# Side-chain choices for a minibinder against a polymerase beta nucleotidyltransferase domain

The target is a polymerase beta nucleotidyltransferase domain-containing protein from Gammaproteobacteria.

Target sequence: MTTADSVSSLPANLLGPVRDVLASCPAVRRAVLFGSRALGTHRPNSDIDLCLDAPSLAFADYLKLAATLDELVAPYSLDLVLMHHIENPDFLAHIQRVGVTVYP

Starting binder sequence: SRLEIIATSSDFLMETGARTYELMRREGVSPETLRPWLEEVREAAEEFLRKALGTRDNLKISRYIHAAVRRLFEFKREALV

A model of the two together, with the target as the first chain:
Amino acid sequence: MTTADSVSSLPANLLGPVRDVLASCPAVRRAVLFGSRALGTHRPNSDIDLCLDAPSLAFADYLKLAATLDELVAPYSLDLVLMHHIENPDFLAHIQRVGVTVYP
Amino acid sequence: SRLEIIATSSDFLMETGARTYELMRREGVSPETLRPWLEEVREAAEEFLRKALGTRDNLKISRYIHAAVRRLFEFKREALV
Repeated sequence: MTTADSVSSLPANLLGPVRDVLASCPAVRRAVLFGSRALGTHRPNSDIDLCLDAPSLAFADYLKLAATLDELVAPYSLDLVLMHHIENPDFLAHIQRVGVTVYP
Repeated sequence: SRLEIIATSSDFLMETGARTYELMRREGVSPETLRPWLEEVREAAEEFLRKALGTRDNLKISRYIHAAVRRLFEFKREALV
């Protein structure tokens, strides 16, 4: 059973499909929604900002995953970032503090 | 590393471009559409490299590759109308 009440800020019709794509990639431990959608300040057409906790994901595989998700969430714009690539500790702390886990 | 990320991203764009070209060619897409596709791929890769080499921030590099991929998706969608 997928969580039915996990994220009201992610378009409801995308949650299941996004989670299915992420599940096909074992290296992804979790995905955390951030930005305006996590804060509840988003507009209907705001970007989808996702941070992947995937330290063992090869960058080439990240690119394939990102392309798949970009196509899936169109016409929304996706900002997909790897957690281990975040160098700014304040940004990382922000995600950990206010981020909304949408996967697993 | 930063340079590995940039190289991998550039390779990804070129490989995506080549694969898409072959799929369109097999589907009978005209040369008048295929030639602009190759130019669009080259231009997207050049723009990505220029932007990515101008920063040390891996987060920005990731955003630049996303923009380049979207540029190619949009161009393909318009070309196949």

All structures and binding changes here are computational predictions, not experimental observations.

## Round 1: Position 66

With glutamine in place of His66, on the binder's third helix, computed binding goes up sharply. The histidine lies against target Ala66, Asp70, Leu78 and Leu80, hydrogen bonding to Asp70 and the Leu80 backbone. Glutamine keeps the bond and packing with Leu80, gives up the rest, and forms a hydrogen bond to target Tyr62. Binder Arg70 also gains a salt bridge with target Asp70.

A flexible amide may fit here more comfortably than a rigid ring, while leaving the target's aspartate free to pair with the arginine. This variant becomes the baseline.

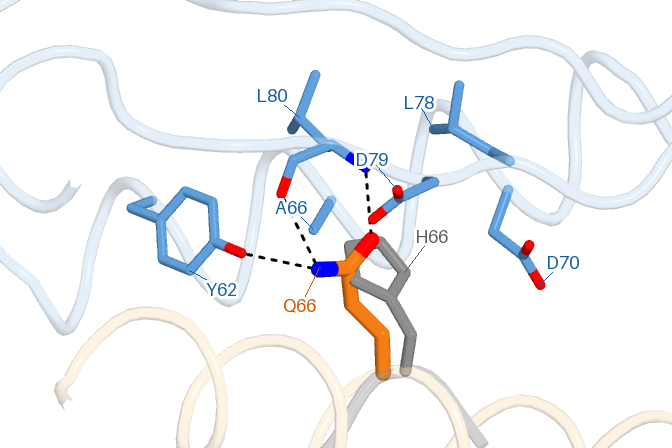
Glutamine (orange) in place of binder His66 (gray), with target residues in blue, including Tyr62, Asp70 and Leu80. The close-ups each come from a single predicted structure, whose polar contacts are dashed; some don't hold up in repeat predictions, and the text doesn't count them.

## Round 2: Position 8

Tyrosine in place of Thr8, on the binder's first helix, is predicted to be very harmful. Threonine touches both Phe59 and Ala60 of the target, whereas tyrosine keeps only Ala60. The ring is probably too large to settle where the small, branched threonine sits. Binder Arg63 picks up packing against target Asp79, but that does not compensate, and Thr8 stays.

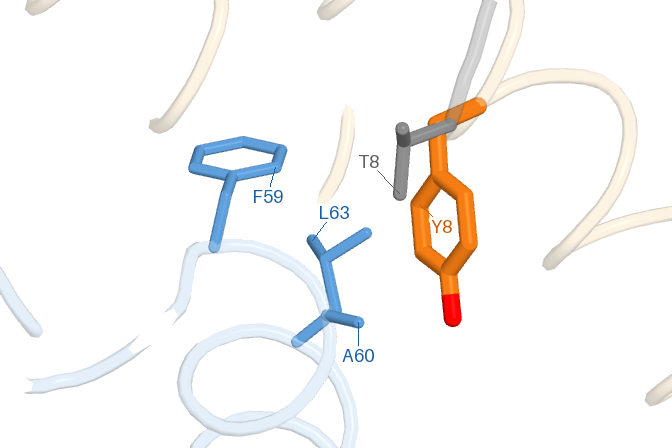
Tyrosine in place of binder Thr8, beside target Phe59, Ala60 and Leu63.

## Round 3: Position 12

Computed binding goes down steeply with leucine in place of Phe12. From the binder's first helix, the phenylalanine spans Leu63, Lys64 and Ala67 on a target helix. The leucine variant cannot be placed reliably on the target, so its contacts are unknown. Leucine is also hydrophobic, which suggests that the ring's size or flat shape matters.

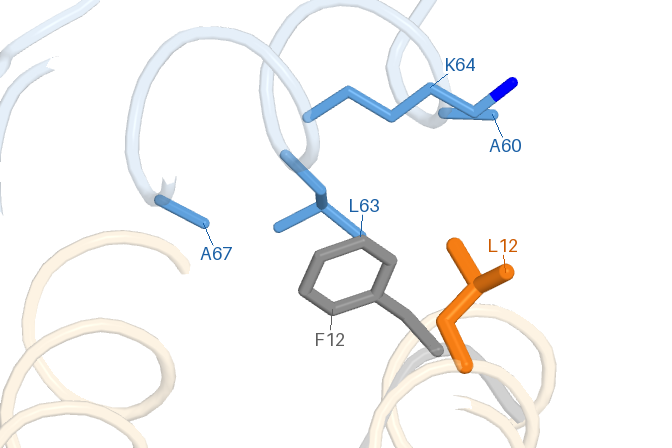
Leucine in place of binder Phe12, overlaid on the earlier design's pose, with target Leu63, Lys64 and Ala67.

## Round 4: Position 66

Leucine in place of Gln66 is predicted to be harmful. It packs against target Ala66 and Leu80, but its hydrocarbon side chain cannot make glutamine's hydrogen bonds to target Tyr62 and the Leu80 backbone. Packing alone seems a poor trade for those polar interactions, so the baseline keeps glutamine.

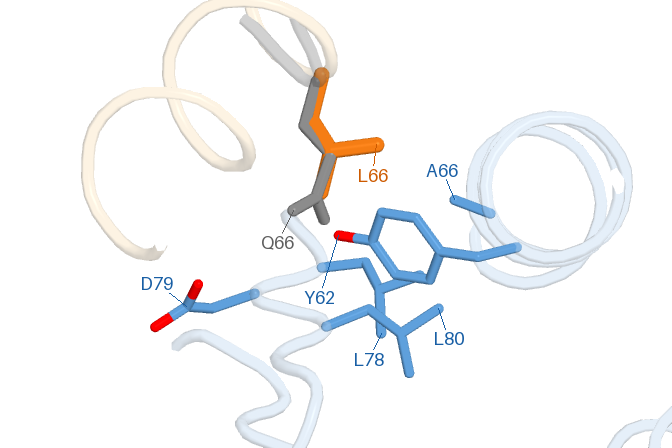
Leucine in place of binder Gln66, near target Tyr62, Ala66 and Leu80.

## Round 5: Position 12

Putting tryptophan in place of Phe12 sends computed binding far down. No dependable bound arrangement emerges to compare with phenylalanine's fit over target Leu63, Lys64 and Ala67. Being aromatic is apparently not sufficient, and the larger double ring may not fit between the helices.

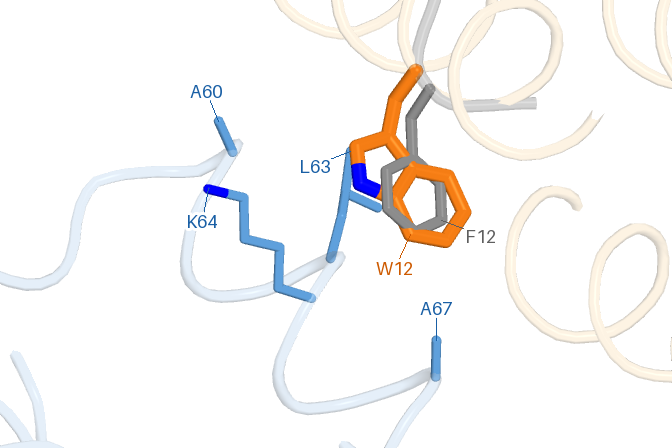
Tryptophan in place of binder Phe12, with target Ala60, Leu63, Lys64 and Ala67.

## Round 6: Position 12

Glutamine in place of Phe12 is predicted to be strongly harmful. The binder's position on the target is again uncertain. A polar amide would be a poor cover for target Leu63, Ala67 and the hydrocarbon stem of Lys64. With smaller, larger and polar replacements all faring badly, phenylalanine appears to match this patch in both shape and chemistry.

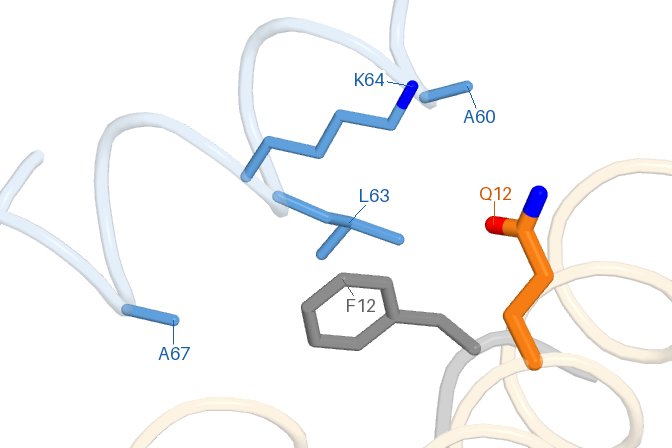
Glutamine in place of binder Phe12, superimposed on the earlier design's pose, near target Leu63, Lys64 and Ala67.

## Round 7: Position 58

With tyrosine in place of Asn58, on the binder's third helix, computed binding goes down by a wide margin. Asparagine rests against target His85. Tyrosine can in principle stack with histidine, but this variant yields no trustworthy complex to inspect. Excess bulk is one possible cause, and the baseline is unchanged.

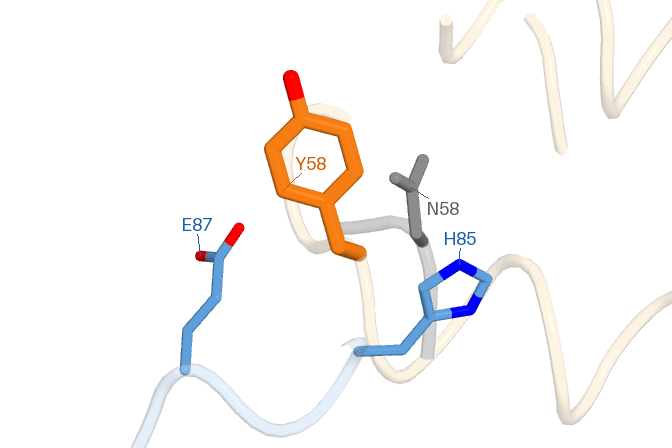
Tyrosine in place of binder Asn58, laid over the earlier design's pose, with target His85 and Glu87.

## Round 8: Position 58

Isoleucine in place of Asn58 is predicted to be helpful. Like asparagine, it contacts target His85, and the neighbouring binder Leu59 now reaches target His85 and Ile86 as well. A medium-sized nonpolar side chain plausibly suits the histidine ring better and helps this end of the helix settle. Ile58 joins Gln66 in the baseline.

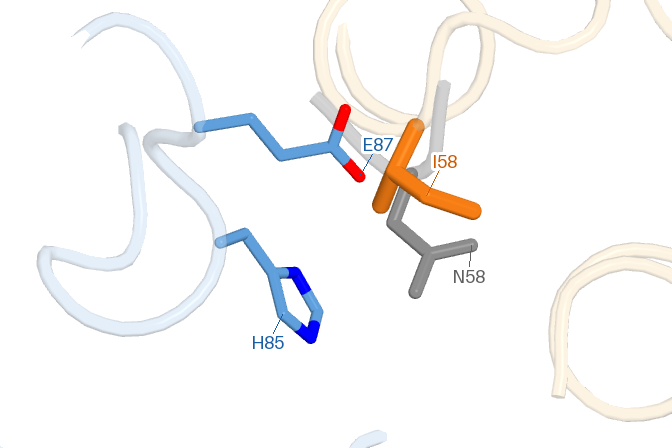
Isoleucine in place of binder Asn58, next to target His85 and Glu87.

## Round 9: Position 65

Computed binding goes down heavily with tryptophan in place of Ile65. This isoleucine, on the binder's third helix, meets target Leu63, which binder Phe12 also covers. The tryptophan variant has no well-defined binding geometry. The likely problem is that a large ring crowds a small hydrophobic cluster, so Ile65 is retained.

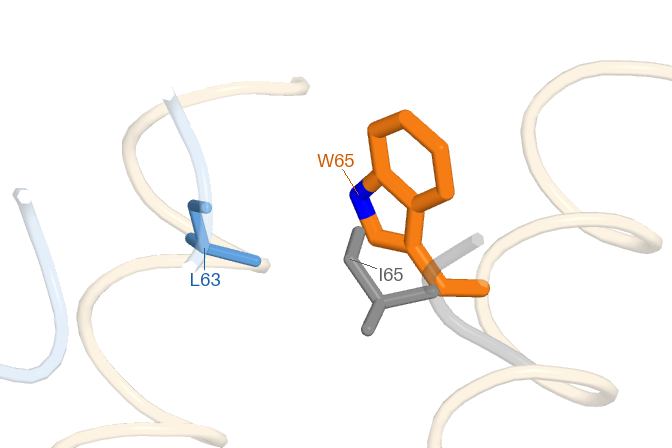
Tryptophan in place of binder Ile65, beside target Leu63.

## Round 10: Positions 59 and 66

Glutamine in place of Leu59, together with tyrosine in place of Gln66, is predicted to be very harmful. In the baseline, binder Leu59 sits among target Val81, His85, Ile86 and Phe91, while binder Gln66 hydrogen bonds to target Tyr62 and the Leu80 backbone.

The variant's placement is too uncertain to assign contacts. One replacement puts a polar group on a largely hydrophobic patch, and the other swaps a flexible amide for a bulky ring. Either or both could be responsible, and neither is kept.

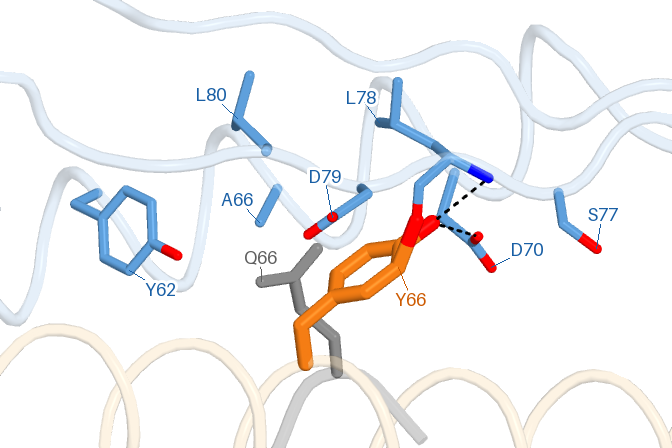
Tyrosine in place of binder Gln66, with target residues including Tyr62, Asp70 and Leu80.

## Round 11: Position 62

Isoleucine in place of Ser62, on the binder's third helix, drives computed binding sharply down. Serine touches target Tyr62, and isoleucine extends that contact to target Phe59 and His85. Meanwhile, binder Leu59 loses touch with target Ile86. The contacts alone do not explain so large a drop, though the branched side chain may act as a wedge where the chains approach closely. Serine stays.

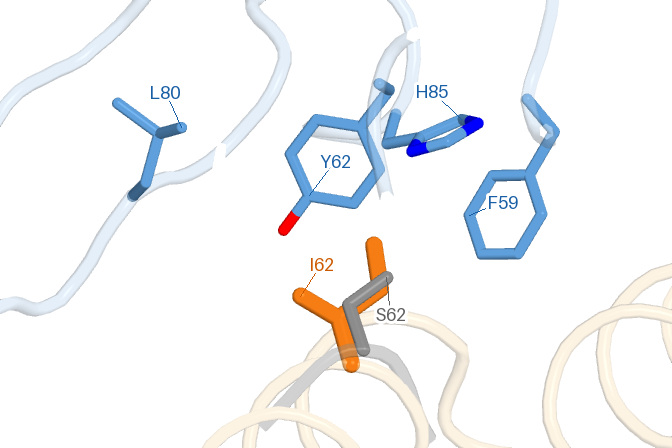
Isoleucine in place of binder Ser62, among target Phe59, Tyr62, Leu80 and His85.

## Round 12: Position 73

With valine in place of Phe73, farther along the binder's third helix, computed binding goes down. Phenylalanine lies against target Glu71, whereas valine makes no lasting contact with the target. Even a charged glutamate offers a hydrocarbon stem to pack against, and valine is presumably too short to reach it. The baseline retains Phe73.

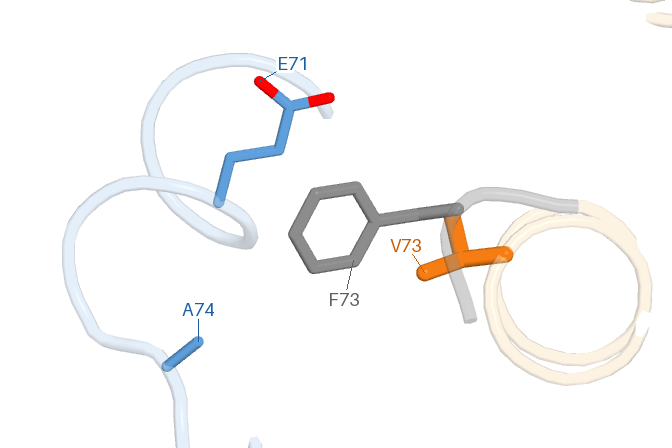
Valine in place of binder Phe73, near target Glu71 and Ala74.

## Round 13: Position 58

Leucine in place of Ile58 is predicted to be harmless, with no clear benefit. Both side chains rest on target His85. The position seems to favor moderate nonpolar bulk without much regard to where the chain branches. Isoleucine remains in the baseline.

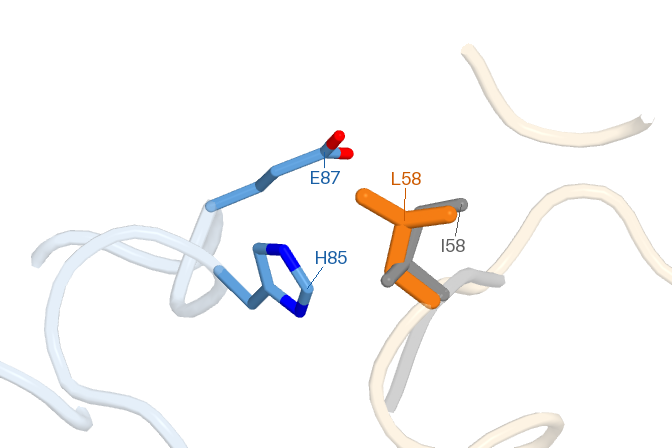
Leucine in place of binder Ile58, with target His85 and Glu87.

## Round 14: Position 5

Computed binding holds about level with valine in place of Ile5, on the binder's first helix. Although one carbon smaller, valine preserves the contact with target Phe59. Binder Leu59 loses its contacts with target His85 and Ile86 at no evident cost, a reason not to credit those contacts too heavily for the gain in round 8. Ile5 is kept.

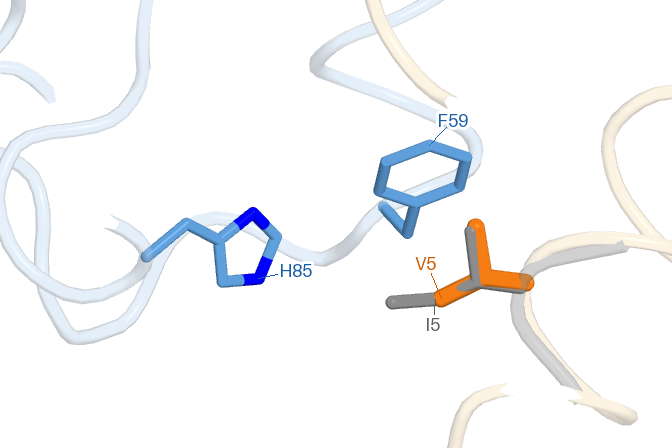
Valine in place of binder Ile5, beside target Phe59 and His85.

## Round 15: Position 9

Phenylalanine in place of Ser9 is predicted to be severely harmful. The serine, on the binder's first helix, only grazes target Phe59 and Leu63. Those hydrophobic neighbours might seem to invite a ring, but the variant finds no convincing bound orientation. There may be too little room, since light contact need not mean an empty pocket. Ser9 stays.

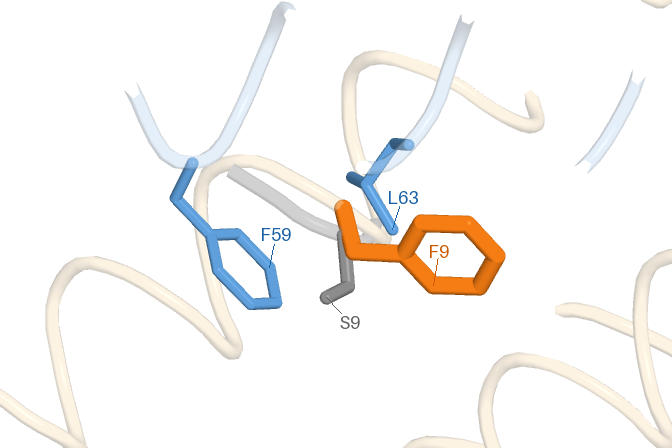
Phenylalanine in place of binder Ser9, overlaid on the earlier design's pose, with target Phe59 and Leu63.

## Round 16: Positions 27 and 62

With arginine in place of Glu27 and isoleucine in place of Ser62, computed binding goes far down. Binder position 27, on the first helix, has no persistent target contact with either side chain. Binder Ile62 again touches target Phe59 and His85 in addition to Tyr62. Because that replacement produces a large drop alone in round 11, it is the likelier cause. Neither is carried forward.

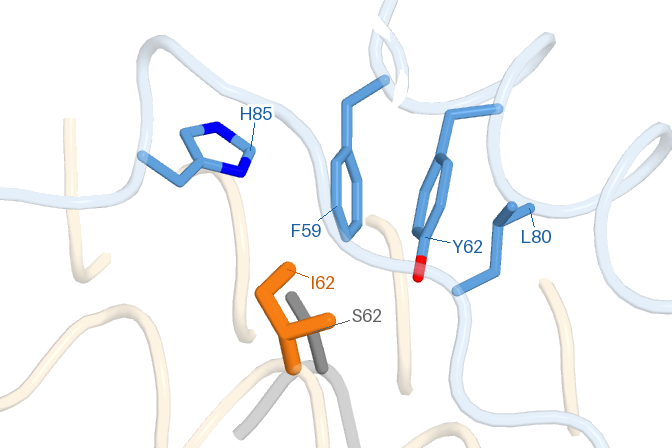
Isoleucine in place of binder Ser62, with target Phe59, Tyr62, Leu80 and His85.

## Round 17: Positions 37 and 66

Phenylalanine in place of Trp37, combined with arginine in place of Gln66, is predicted to be helpful. Binder position 37, on the second helix, has no stable target contact before or after. Arginine gives up glutamine's hydrogen bonds to target Tyr62 and Leu80. Instead, it lies against target Ala66, forms a salt bridge with Asp70 and hydrogen bonds to the Leu78 backbone. Binder Arg70 shifts its packing from target Ser77 to Asp70.

A long, positively charged side chain suits a site offering both a carboxylate and a backbone partner. That makes Arg66 the more obvious explanation, but an indirect effect of Phe37 on the binder's fold cannot be separated out. Both replacements enter the baseline.

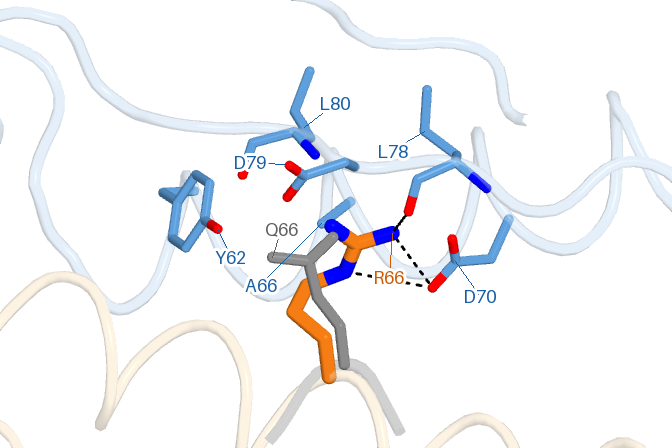
Arginine in place of binder Gln66, near target Tyr62, Ala66, Asp70, Leu78 and Leu80.

## Round 18: Positions 61 and 62

Computed binding goes down with valine in place of Ile61 and isoleucine in place of Ser62. Neither side chain at binder position 61 engages the target consistently. Binder Ser62 now touches target Phe59 and Tyr62, and isoleucine adds His85. However, binder Ile58 loses target His85, and binder Leu59 loses target Val81 and Phe91. This fits the idea that bulk at position 62 displaces its neighbours, although Val61 may contribute. The baseline stands.

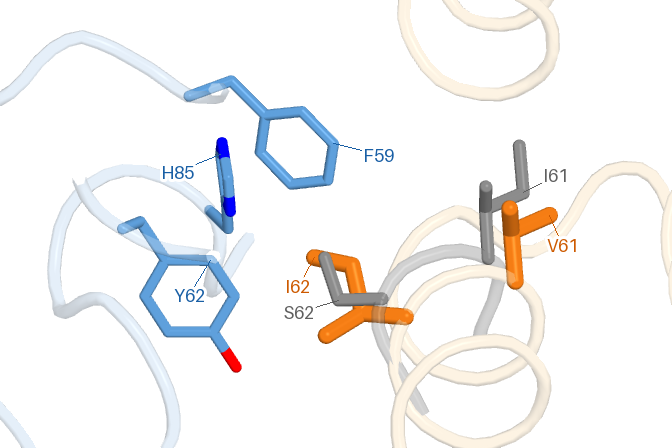
Isoleucine in place of binder Ser62 and valine in place of binder Ile61, with target Phe59, Tyr62 and His85.

## The resulting design

The best design overall comes from round 17. It carries Phe37, Ile58 and Arg66, its interface is confidently predicted, and its computed binding is far above that of the starting binder.

Final binder sequence: SRLEIIATSSDFLMETGARTYELMRREGVSPETLRPFLEEVREAAEEFLRKALGTRDILKISRYIRAAVRRLFEFKREALV

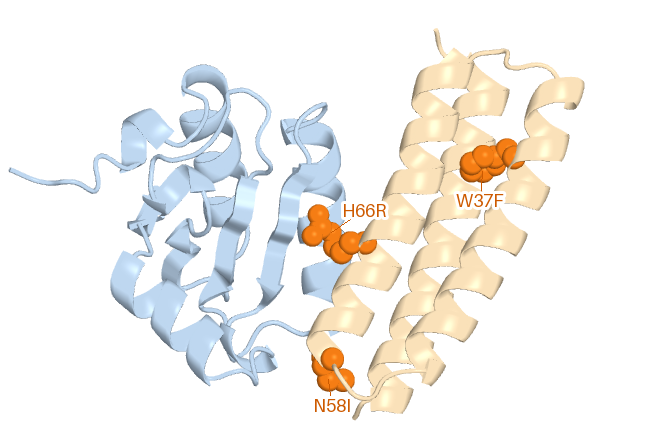
The whole final complex, with the target in pale blue, the binder in pale orange and side chains that differ from the start as orange spheres.

## What this target wants from a binder

The predictions favor closely fitted packing over the target helix running from Phe59 through Ala67. Binder Ile5, Thr8, Phe12 and Ile65 supply it. Position 12 prefers phenylalanine to every alternative tried, while position 5 also accepts valine. Nearby, target His85 favors isoleucine or leucine at binder position 58, and binder Leu59 covers target Val81 and Phe91.

At binder position 66, the predictions favor a flexible hydrogen-bond donor that reaches the target's strand backbone: glutamine or, alongside Phe37, arginine. In the final model, binder Arg66 and Arg70 pair with target Asp70, binder Arg63 with target Asp79, and binder Lys76 and Arg77 with target Glu71. Binder Phe73 adds packing against target Ala67 and Glu71.

The predictions argue against large rings at binder positions 8, 9, 58 and 65, against shortening Phe73 to valine, and against enlarging Ser62 to isoleucine, even though that side chain touches more of the target.